The target was a bacterial DUF1048 domain-containing protein.

Target sequence: MGTEPGEQKNRYLRYLEVVTGSFEEKRRYRQCKERIERLPHDYRTAVEALQRYMQHFGPDQSESLVTMLEDLTDLFEQSTADGIPLREVVGEDPVEFAETFLRNYPGGSWIRRERDRLTKAIDRVTGGMQ

Starting nanobody (VHH) binder, numbered sequentially along the chain: QVQLQESGGGLVQPGGSLRLSCAASGFISSSYVDSWVRQAPGEGREWVSDIKLGDGSTFYADSVKGRFTIARDNVKNTLYLLMDSLKSDDTAVYYCARAFWLSKRGVRFFIHWGQGTQVTVSS

A model of the two together, with the target as the first chain:
């Protein structure tokens, strides 16, 4: 019995409902946005860009997404309070920083899981000949 | 910008000693934890030791306790791992890593990694 289109759509809508519908999660998300807005301009810009990147490639559960945003906000608030220059926090490669950050969340990136599956599938049929 | 570069690896006989260095550039913060993590061939990464920059506290994995010493020279911004009584199962690539200590959650978040230095213990 294959997956029906309505069933896949319902799982997607349920995920969105959990991310956007929970009062507690909405409150935590709004509090993070307010905290981010109070950062110095360059830090705010970096956090917003990182958040946008990681929302596409980060955890697929709403609690994990909100926790990830809170941790990112905490990191940049502490960095600002400590006077750490933005480039010192992020490094030379913002994508590498984002992906390193995401590794702190077990099962975090669905796209990373799909990339791993692709690699393993090709390696399995080629015997790792690359 | 932060760069972490390990050095000091090499070939050593069992029972021997080695000192690894990790040159770091950039800012020093009491919110950092500097770590050594190693990876043996075909294995996952194994945490070895931490030093918290805020209070200087050190922590060690049971497998290295009493044999390895982590230390940090804040003037040179350099992390060290002094390895004594080396065994063949200490053979691995050793990475230094910098983590940010998130005090609200009481955990560390690795934010930067070095490229690694090879340590080989064989007769």
């Amino acid at each position: 019995m294959g997956t029906e289109p309505g069933e896949q759509k319902n799982r997607y809508l349920r995920y969105l409902e959990v991310v956007t519908g929970s009062f507690e999660e909405k409150r935590r998300y709004r509090q993070c946005k307010e905290r981010i807005e109070r950062l110095p301009h360059d830090y705010r810009t970096a956090v917003e860009a990182l958040q946008r990147y990681m929302q596409h490639f980060g955890p697929d559960q709403s609690e994990s997404l909100v926790t990830m945003l809170e941790d990112l906000t905490d990191l940049f608030e502490q960095s600002t309070a400590d006077g750490i220059p933005l480039r010192e926090v992020v490094g030379e490669d913002p994508v590498e920083f984002a992906e390193t950050f995401l590794r702190n969340y077990p099962g975090g990136s669905w796209i990373r899981r799909e990339r791993d599956r692709l690699t393993k599938a090709i390696d399995r049929v080629t015997g790792g000949m690359q | 910008q932060v760069q972490l570069q390990e050095s000091g690896g090499g070939l050593v006989q069992p029972g021997g000693s080695l000192r690894l260095s990790c040159a770091a550039s950039g800012f020093i913060s009491s919110s950092y934890v500097d770590s050594w993590v190693r990876q043996a061939p075909g294995e996952g990464r194994e945490w070895v030791s931490d030093i918290k920059l805020g209070d200087g506290s050190t922590f060690y994995a049971d497998s290295v306790k009493g044999r390895f010493t982590i230390a940090r020279d804040n003037v040179k911004n350099t992390l060290y791992l002094l390895m004594d009584s080396l065994k063949s199962d200490d053979t691995a690539v050793y990475y230094c890593a910098r983590a940010f200590w998130l005090s609200k959650r009481g955990v560390r978040f690795f934010i930067h990694w070095g490229q690694g230095t090879q340590v080989t213990v064989s007769s």

All structures and binding effects described here were predicted computationally, and none was measured.

## Variant 1: positions 100 and 111

With p.Phe100Val and p.Ile111Pro in the binder's CDR3, computed binding went down sharply. In the starting design, which remained the parent, binder Phe100 lay against target Leu75, Gln78, Ser79 and Ile84, and binder Ile111 against target Phe97. The variant could not be placed reliably on the target. Valine offers less nonpolar surface and proline restricts the backbone, so either change may have been responsible.

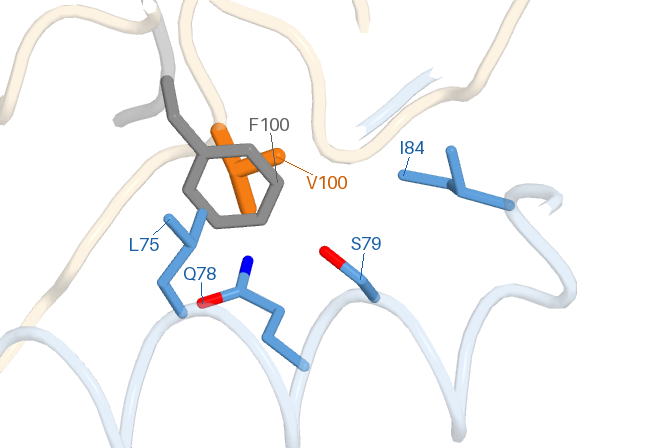
The p.Phe100Val change, with the old side chain in gray, the new one in orange and target Leu75, Gln78, Ser79 and Ile84 in blue. These views use one predicted model apiece and draw its polar contacts as dashes; some don't hold up in repeat predictions, and the text doesn't count them.

## Variant 2: position 104

The CDR3 change p.Lys104Ser left computed binding about level and was not kept. The binder's lysine had sat near the similarly charged target Arg35, whereas serine hydrogen-bonded to target Asp74. Relieving that possible repulsion apparently brought no net benefit.

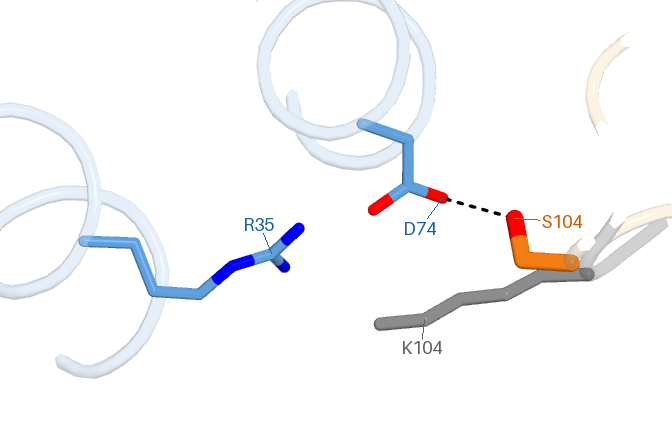
The p.Lys104Ser change beside target Arg35 and Asp74.

## Variant 3: position 27

Computed binding was essentially unchanged by p.Phe27Arg in CDR1, and the parent was retained. Binder Phe27 had rested on target Gly83, Ile84, Pro85 and Glu88. Arginine kept the packing against target Gly83 and Pro85 and the backbone hydrogen bond to Glu88. It also bonded to the target's Gly83 backbone, perhaps offsetting the packing it lost.

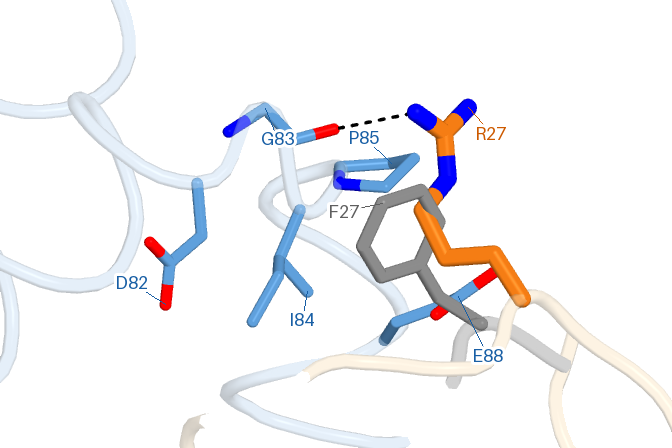
The p.Phe27Arg change with target Gly83, Ile84, Pro85 and Glu88.

## Variant 4: position 29

The CDR1 change p.Ser29Glu was expected to hurt binding greatly and was discarded. Binder Ser29 had fitted against target Ile84, and with glutamate no dependable binding arrangement emerged. A longer, negative side chain may have been poorly tolerated so near target Asp82.

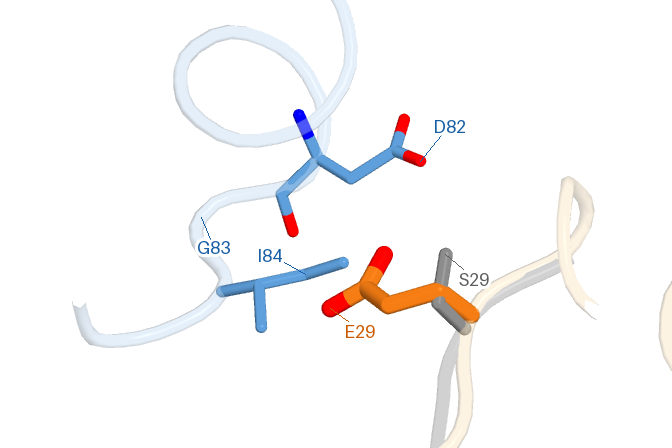
The p.Ser29Glu variant laid onto the parent's pose, with target Asp82, Gly83 and Ile84.

## Variant 5: positions 32 and 102

When p.Tyr32Glu in CDR1 was combined with p.Leu102Val in CDR3, computed binding went down steeply, and neither was kept. Binder Tyr32 had contacted target Ile84, and binder Leu102 had contacted target Asp74 and Leu75. The variant's placement was uncertain. A charge beside nonpolar surface and a shorter CDR3 side chain were both plausible causes.

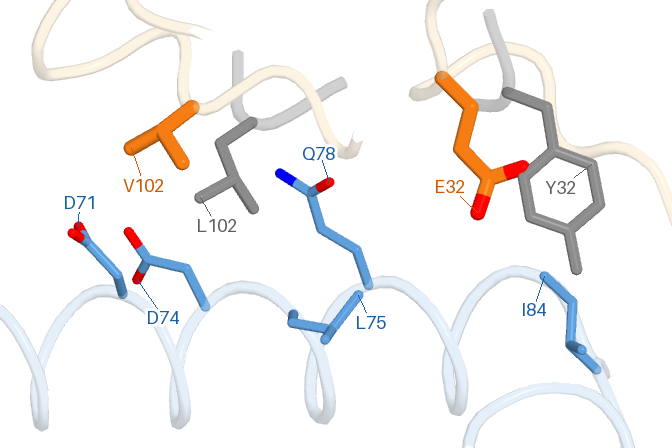
The p.Tyr32Glu and p.Leu102Val changes with target Asp74, Leu75, Gln78 and Ile84.

## Variant 6: positions 26 and 27

With p.Gly26Tyr and p.Phe27Tyr in CDR1, computed binding went up, and this variant became the parent. Binder Gly26 had grazed target Glu88, while its replacement made no lasting contact. Binder Tyr27 preserved ring packing on target Ile84, Pro85 and Glu88, without the earlier Gly83 contact or backbone bond to Glu88.

Binder Ser25 gained a hydrogen bond to target Glu88, binder Ser29 moved from target Ile84 to Asp82, and binder Phe100 reached target Asp74. Binder Ser31 and Trp101 lost hydrogen bonds to target Asp82 and Gln78, respectively. The benefit may have come from this wider rearrangement and could not be assigned to either tyrosine.

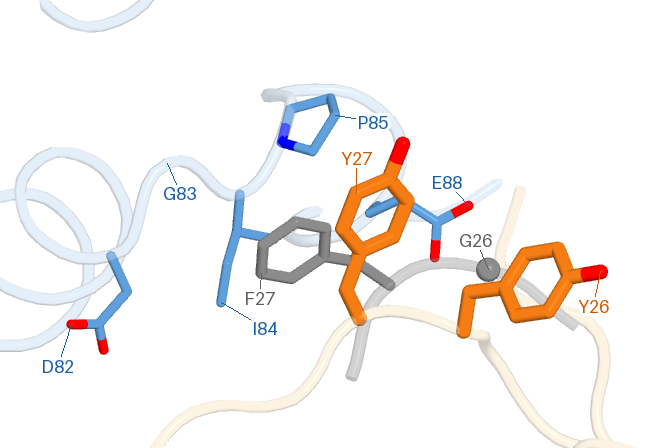
The p.Gly26Tyr and p.Phe27Tyr changes with target Ile84, Pro85 and Glu88.

## Variant 7: position 29

Applied to the new parent, p.Ser29Glu sent computed binding far down and was dropped. Binder Ser29 had been both packed against and hydrogen-bonded to target Asp82. Glutamate gave no credible complex, consistent with a small hydrogen-bond donor being replaced by a group that repels aspartate.

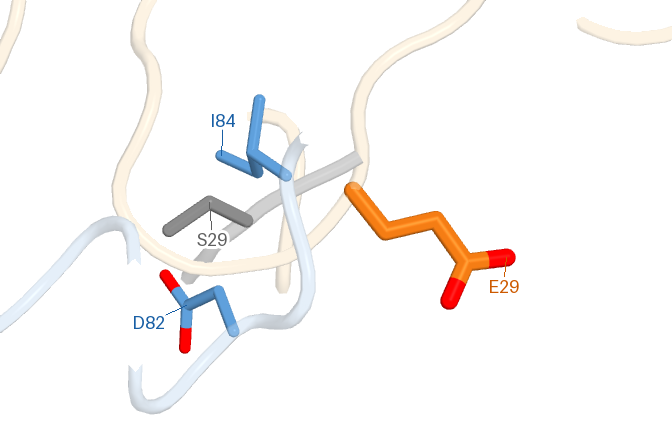
The p.Ser29Glu change beside target Asp82 and Ile84.

## Variant 8: position 100

The CDR3 change p.Phe100Leu was expected to hurt binding, so the parent stayed. Binder Phe100 had spanned Asp74, Leu75 and Gln78 on a target helix, of which leucine reached only Leu75. Contacts also shifted elsewhere in CDR1 and CDR3. The broad ring probably covered this helical surface better than a smaller aliphatic group.

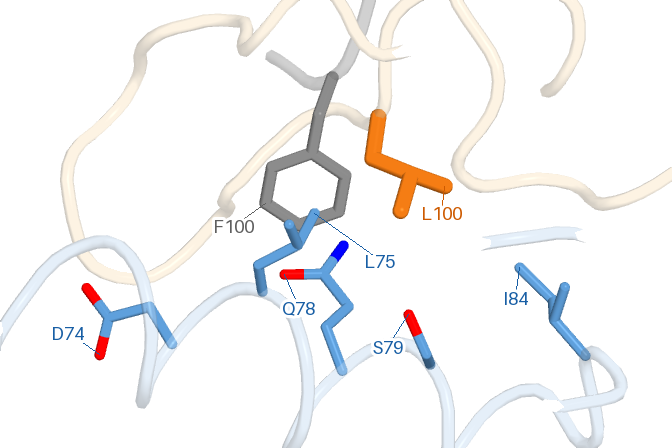
The p.Phe100Leu change with target Asp74, Leu75 and Gln78.

## Variant 9: position 112

Computed binding went down with p.His112Asn in CDR3, which was not retained. Binder His112 had hydrogen-bonded to the backbone of target Val89 and leaned on target Val90. Asparagine merely brushed target Thr100. Although also polar, it seemingly lacked the reach and ring surface to serve both roles.

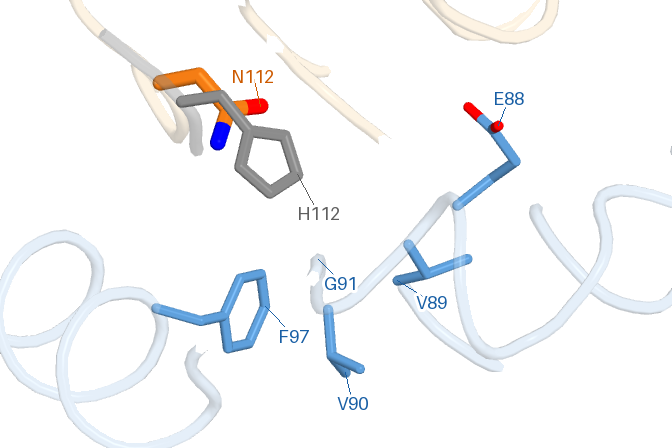
The p.His112Asn change with target Glu88, Val89 and Val90.

## Variant 10: positions 32 and 104

Together, p.Tyr32Asp and p.Lys104Asn were expected to hurt binding severely, and both were set aside. Binder Tyr32 had lain against target Ile84, while binder Lys104, still near target Arg35, formed a salt bridge with target Asp74 in this parent. No trustworthy pose was obtained for the variant. The earlier tolerance of serine at binder position 104 made the new aspartate the likelier cause, although it was not tested alone.

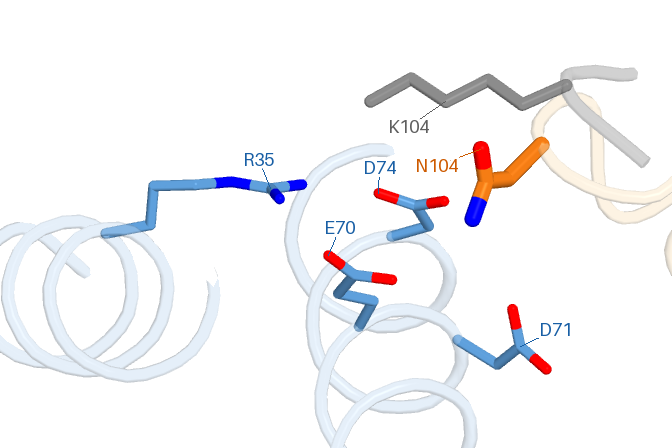
The p.Lys104Asn change, with the variant laid onto the parent's pose, near target Arg35, Glu70, Asp71 and Asp74.

## Variant 11: position 102

The CDR3 change p.Leu102Asn was expected to help binding and was carried into the new parent. Binder Leu102 had simply rested against target Asp71. Asparagine hydrogen-bonded to target Asp71 and Asp74 and packed against the latter, suggesting that an amide suited this acidic patch better than a hydrocarbon. Nearby, binder Phe109 gained contact with target Asp71 and lost it with target Tyr105.

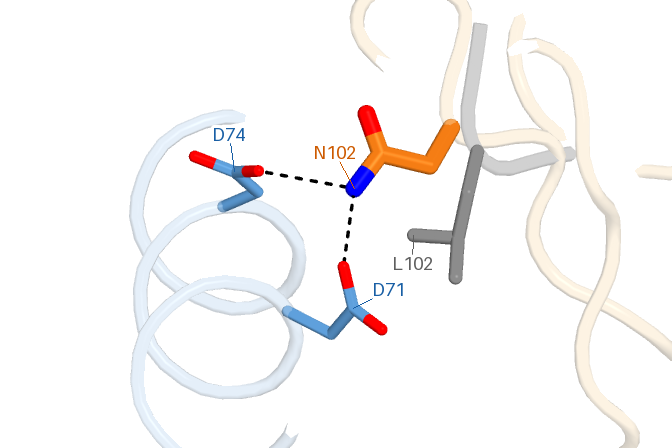
The p.Leu102Asn change beside target Asp71 and Asp74.

## Variant 12: positions 27 and 32

With p.Tyr27Val and p.Tyr32Val in CDR1, computed binding went down, and the parent kept both tyrosines. Binder Tyr27 had covered target Ile84, Pro85 and Glu88, but valine only skimmed the first two. Binder position 32 lost its already marginal contact with target Ser79 and Ile84. Shorter reach was a likely explanation, though the two effects could not be separated.

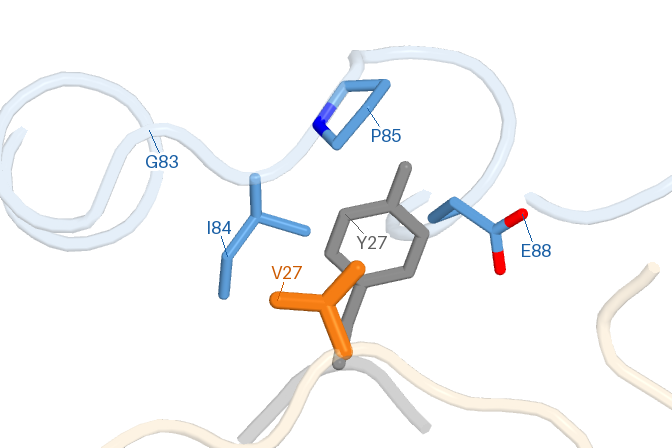
The p.Tyr27Val change with target Ile84, Pro85 and Glu88.

## Variant 13: position 111

The CDR3 change p.Ile111Ser brought computed binding down sharply and was rejected. Both side chains touched target Phe97, but serine presumably gave its ring much less nonpolar surface to pack against. Hydrogen bonds from binder Asn102 to target Asp71 and from binder His112 to target Val89 also disappeared, suggesting that isoleucine helped seat the wider loop.

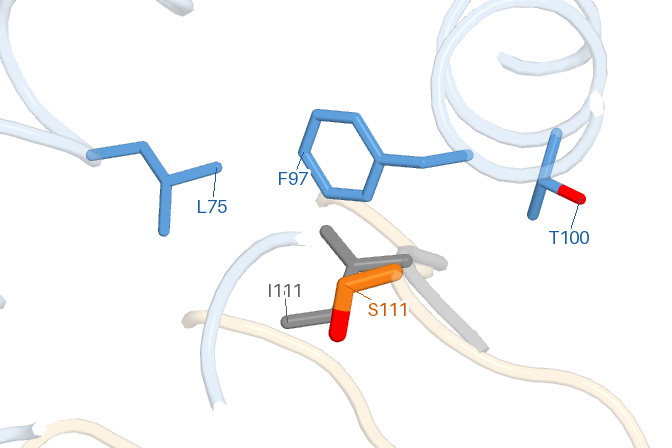
The p.Ile111Ser change with target Leu75, Phe97 and Thr100.

## Variant 14: positions 105 and 109

The CDR3 pair p.Arg105Gln and p.Phe109Ser was expected to hurt binding greatly and was not adopted. Binder Arg105 had formed a salt bridge with target Asp71 and lain against target Thr67. Binder Phe109 had contacted target Asp71, Leu75, Phe101 and Asn104. Neither replacement held a stable contact, and the binder shifted on the target. Lost charge pairing, lost packing or both could have accounted for the decline.

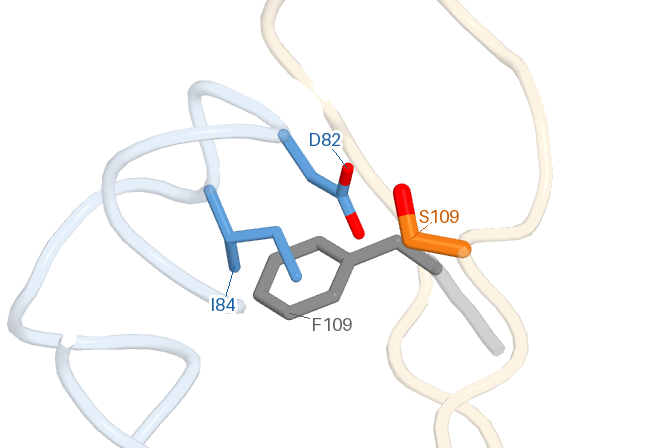
The p.Phe109Ser change, with the parent laid onto the variant's pose, and target Asp82 and Ile84.

## Variant 15: positions 30 and 105

After p.Ser30Gly in CDR1 and p.Arg105Ala in CDR3, computed binding went down steeply, and the parent stood. Binder position 30 made only glancing contact with target Asp82 before and after. At binder position 105, alanine removed the salt bridge to target Asp71 and the packing on target Thr67. That loss was the more evident explanation, although added flexibility from glycine could not be excluded.

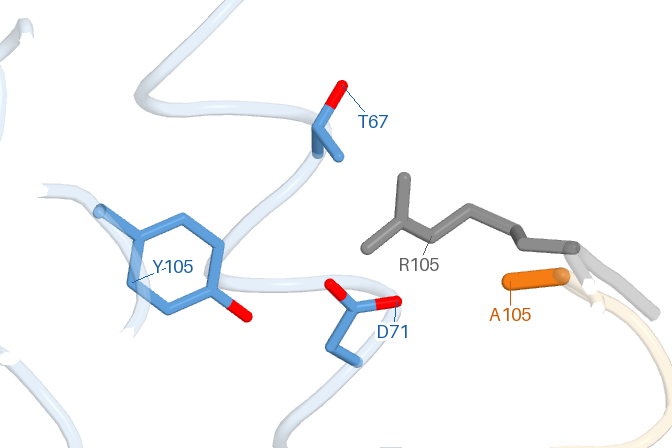
The p.Arg105Ala change with target Thr67, Asp71 and Tyr105.

## Variant 16: position 109

With p.Phe109Trp in CDR3, computed binding went down by a wide margin, and the change was discarded. Tryptophan still met target Asp71, Phe101 and Asn104, but no longer Leu75. Binder Phe110 lost its backbone hydrogen bond to target Asn104, and binder Arg105 moved its packing from target Thr67 to Asp71. The larger ring may have displaced its neighbors in the loop.

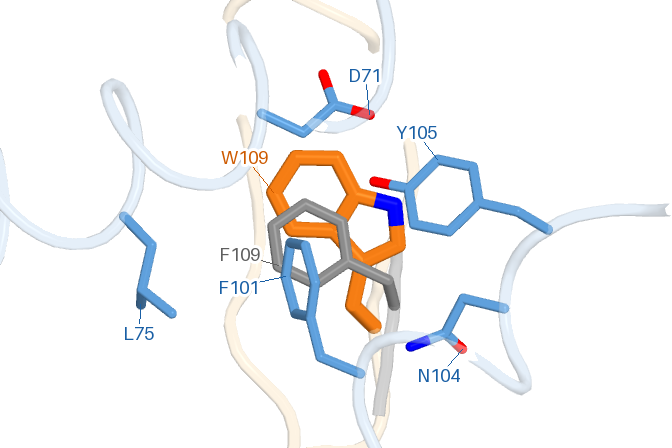
The p.Phe109Trp change with target Asp71, Leu75, Phe101 and Asn104.

## Variant 17: positions 102 and 104

Combining p.Asn102Leu with p.Lys104Ala was expected to hurt binding severely, so neither was carried forward. The binder's leucine touched target Asp71 and Asp74 but could not replace asparagine's hydrogen bonds, and alanine gave up lysine's salt bridge to target Asp74. The acidic patch probably suffered from losing both polar partners at once.

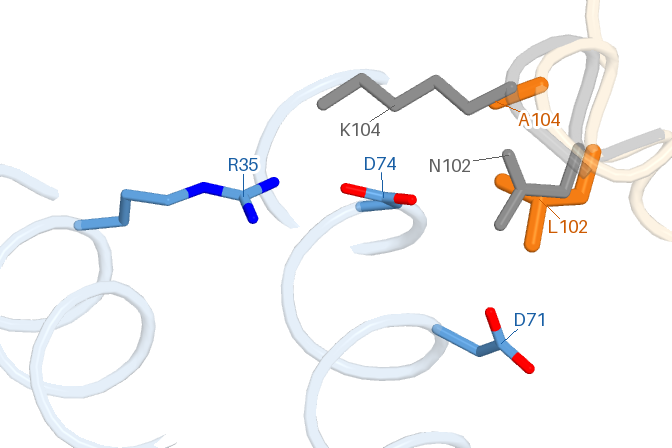
The p.Asn102Leu and p.Lys104Ala changes with target Arg35, Asp71 and Asp74.

## Variant 18: position 109

With p.Phe109Ile in CDR3, computed binding went up, and the change was kept. Isoleucine retained the contacts with target Asp71, Phe101 and Asn104 but not Leu75, while binder Tyr32 gained a hydrogen bond to target Ser79. Tryptophan had touched the same residues, so direct contacts did not explain the gain. A compact nonpolar group may have let the loop settle better, as the backbone bond from binder Phe110 to target Asn104 survived here.

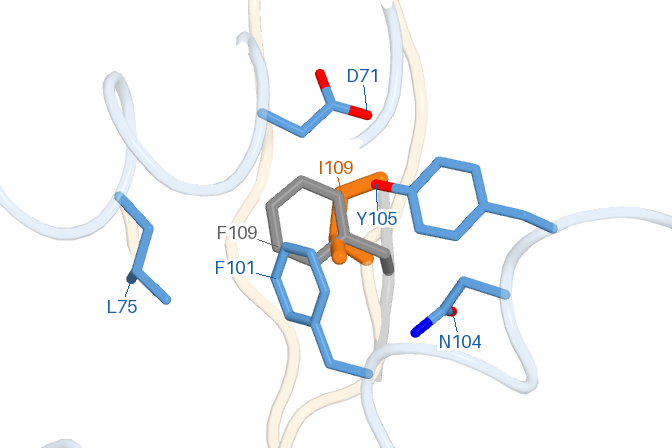
The p.Phe109Ile change with target Asp71, Leu75, Phe101 and Asn104.

## Final design and target preferences

Variant 18 was the best design overall, carrying p.Gly26Tyr, p.Phe27Tyr, p.Leu102Asn and p.Phe109Ile. Its computed binding was far above that of the starting design, and its interface was predicted with confidence.

Final sequence: QVQLQESGGGLVQPGGSLRLSCAASYYISSSYVDSWVRQAPGEGREWVSDIKLGDGSTFYADSVKGRFTIARDNVKNTLYLLMDSLKSDDTAVYYCARAFWNSKRGVRIFIHWGQGTQVTVSS

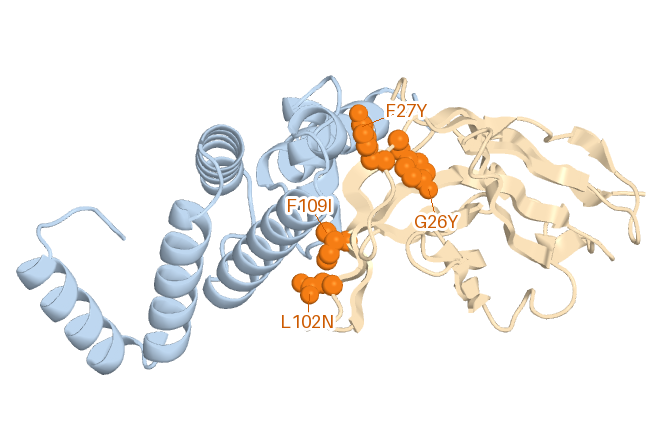
The whole final complex, with the target in pale blue, the binder in pale orange and side chains that differ from the start as orange spheres.

The predictions favored a CDR3 that offered polar partners to target Asp71 and Asp74. Binder Asn102 hydrogen-bonded to both, and binder Arg105 formed a salt bridge with the former, although it was only ever replaced in paired changes. Binder Lys104 paired with target Asp74 but lay near target Arg35, and serine did about as well there in the starting design.

Elsewhere in CDR3, they favored nonpolar side chains of suitable size: aromatic Phe100 across target Asp74, Leu75 and Gln78, compact Ile109 against target Phe101 and Asn104, and Ile111 against target Phe97. Binder His112 added a hydrogen bond and packing at target Val89 and Val90. In CDR1, the preferred arrangement placed a large side chain, Tyr27, over target Pro85 and Glu88, a small donor, Ser29, at target Asp82, and Tyr32 against target Leu75 and Ser79.

The single changes predicted to hurt were glutamate at binder position 29, leucine at 100, tryptophan at 109, serine at 111 and asparagine at 112. Less directly, the paired changes argued against an acidic residue at binder position 32, shortening both 27 and 32 to valine, and removing the arginine at 105.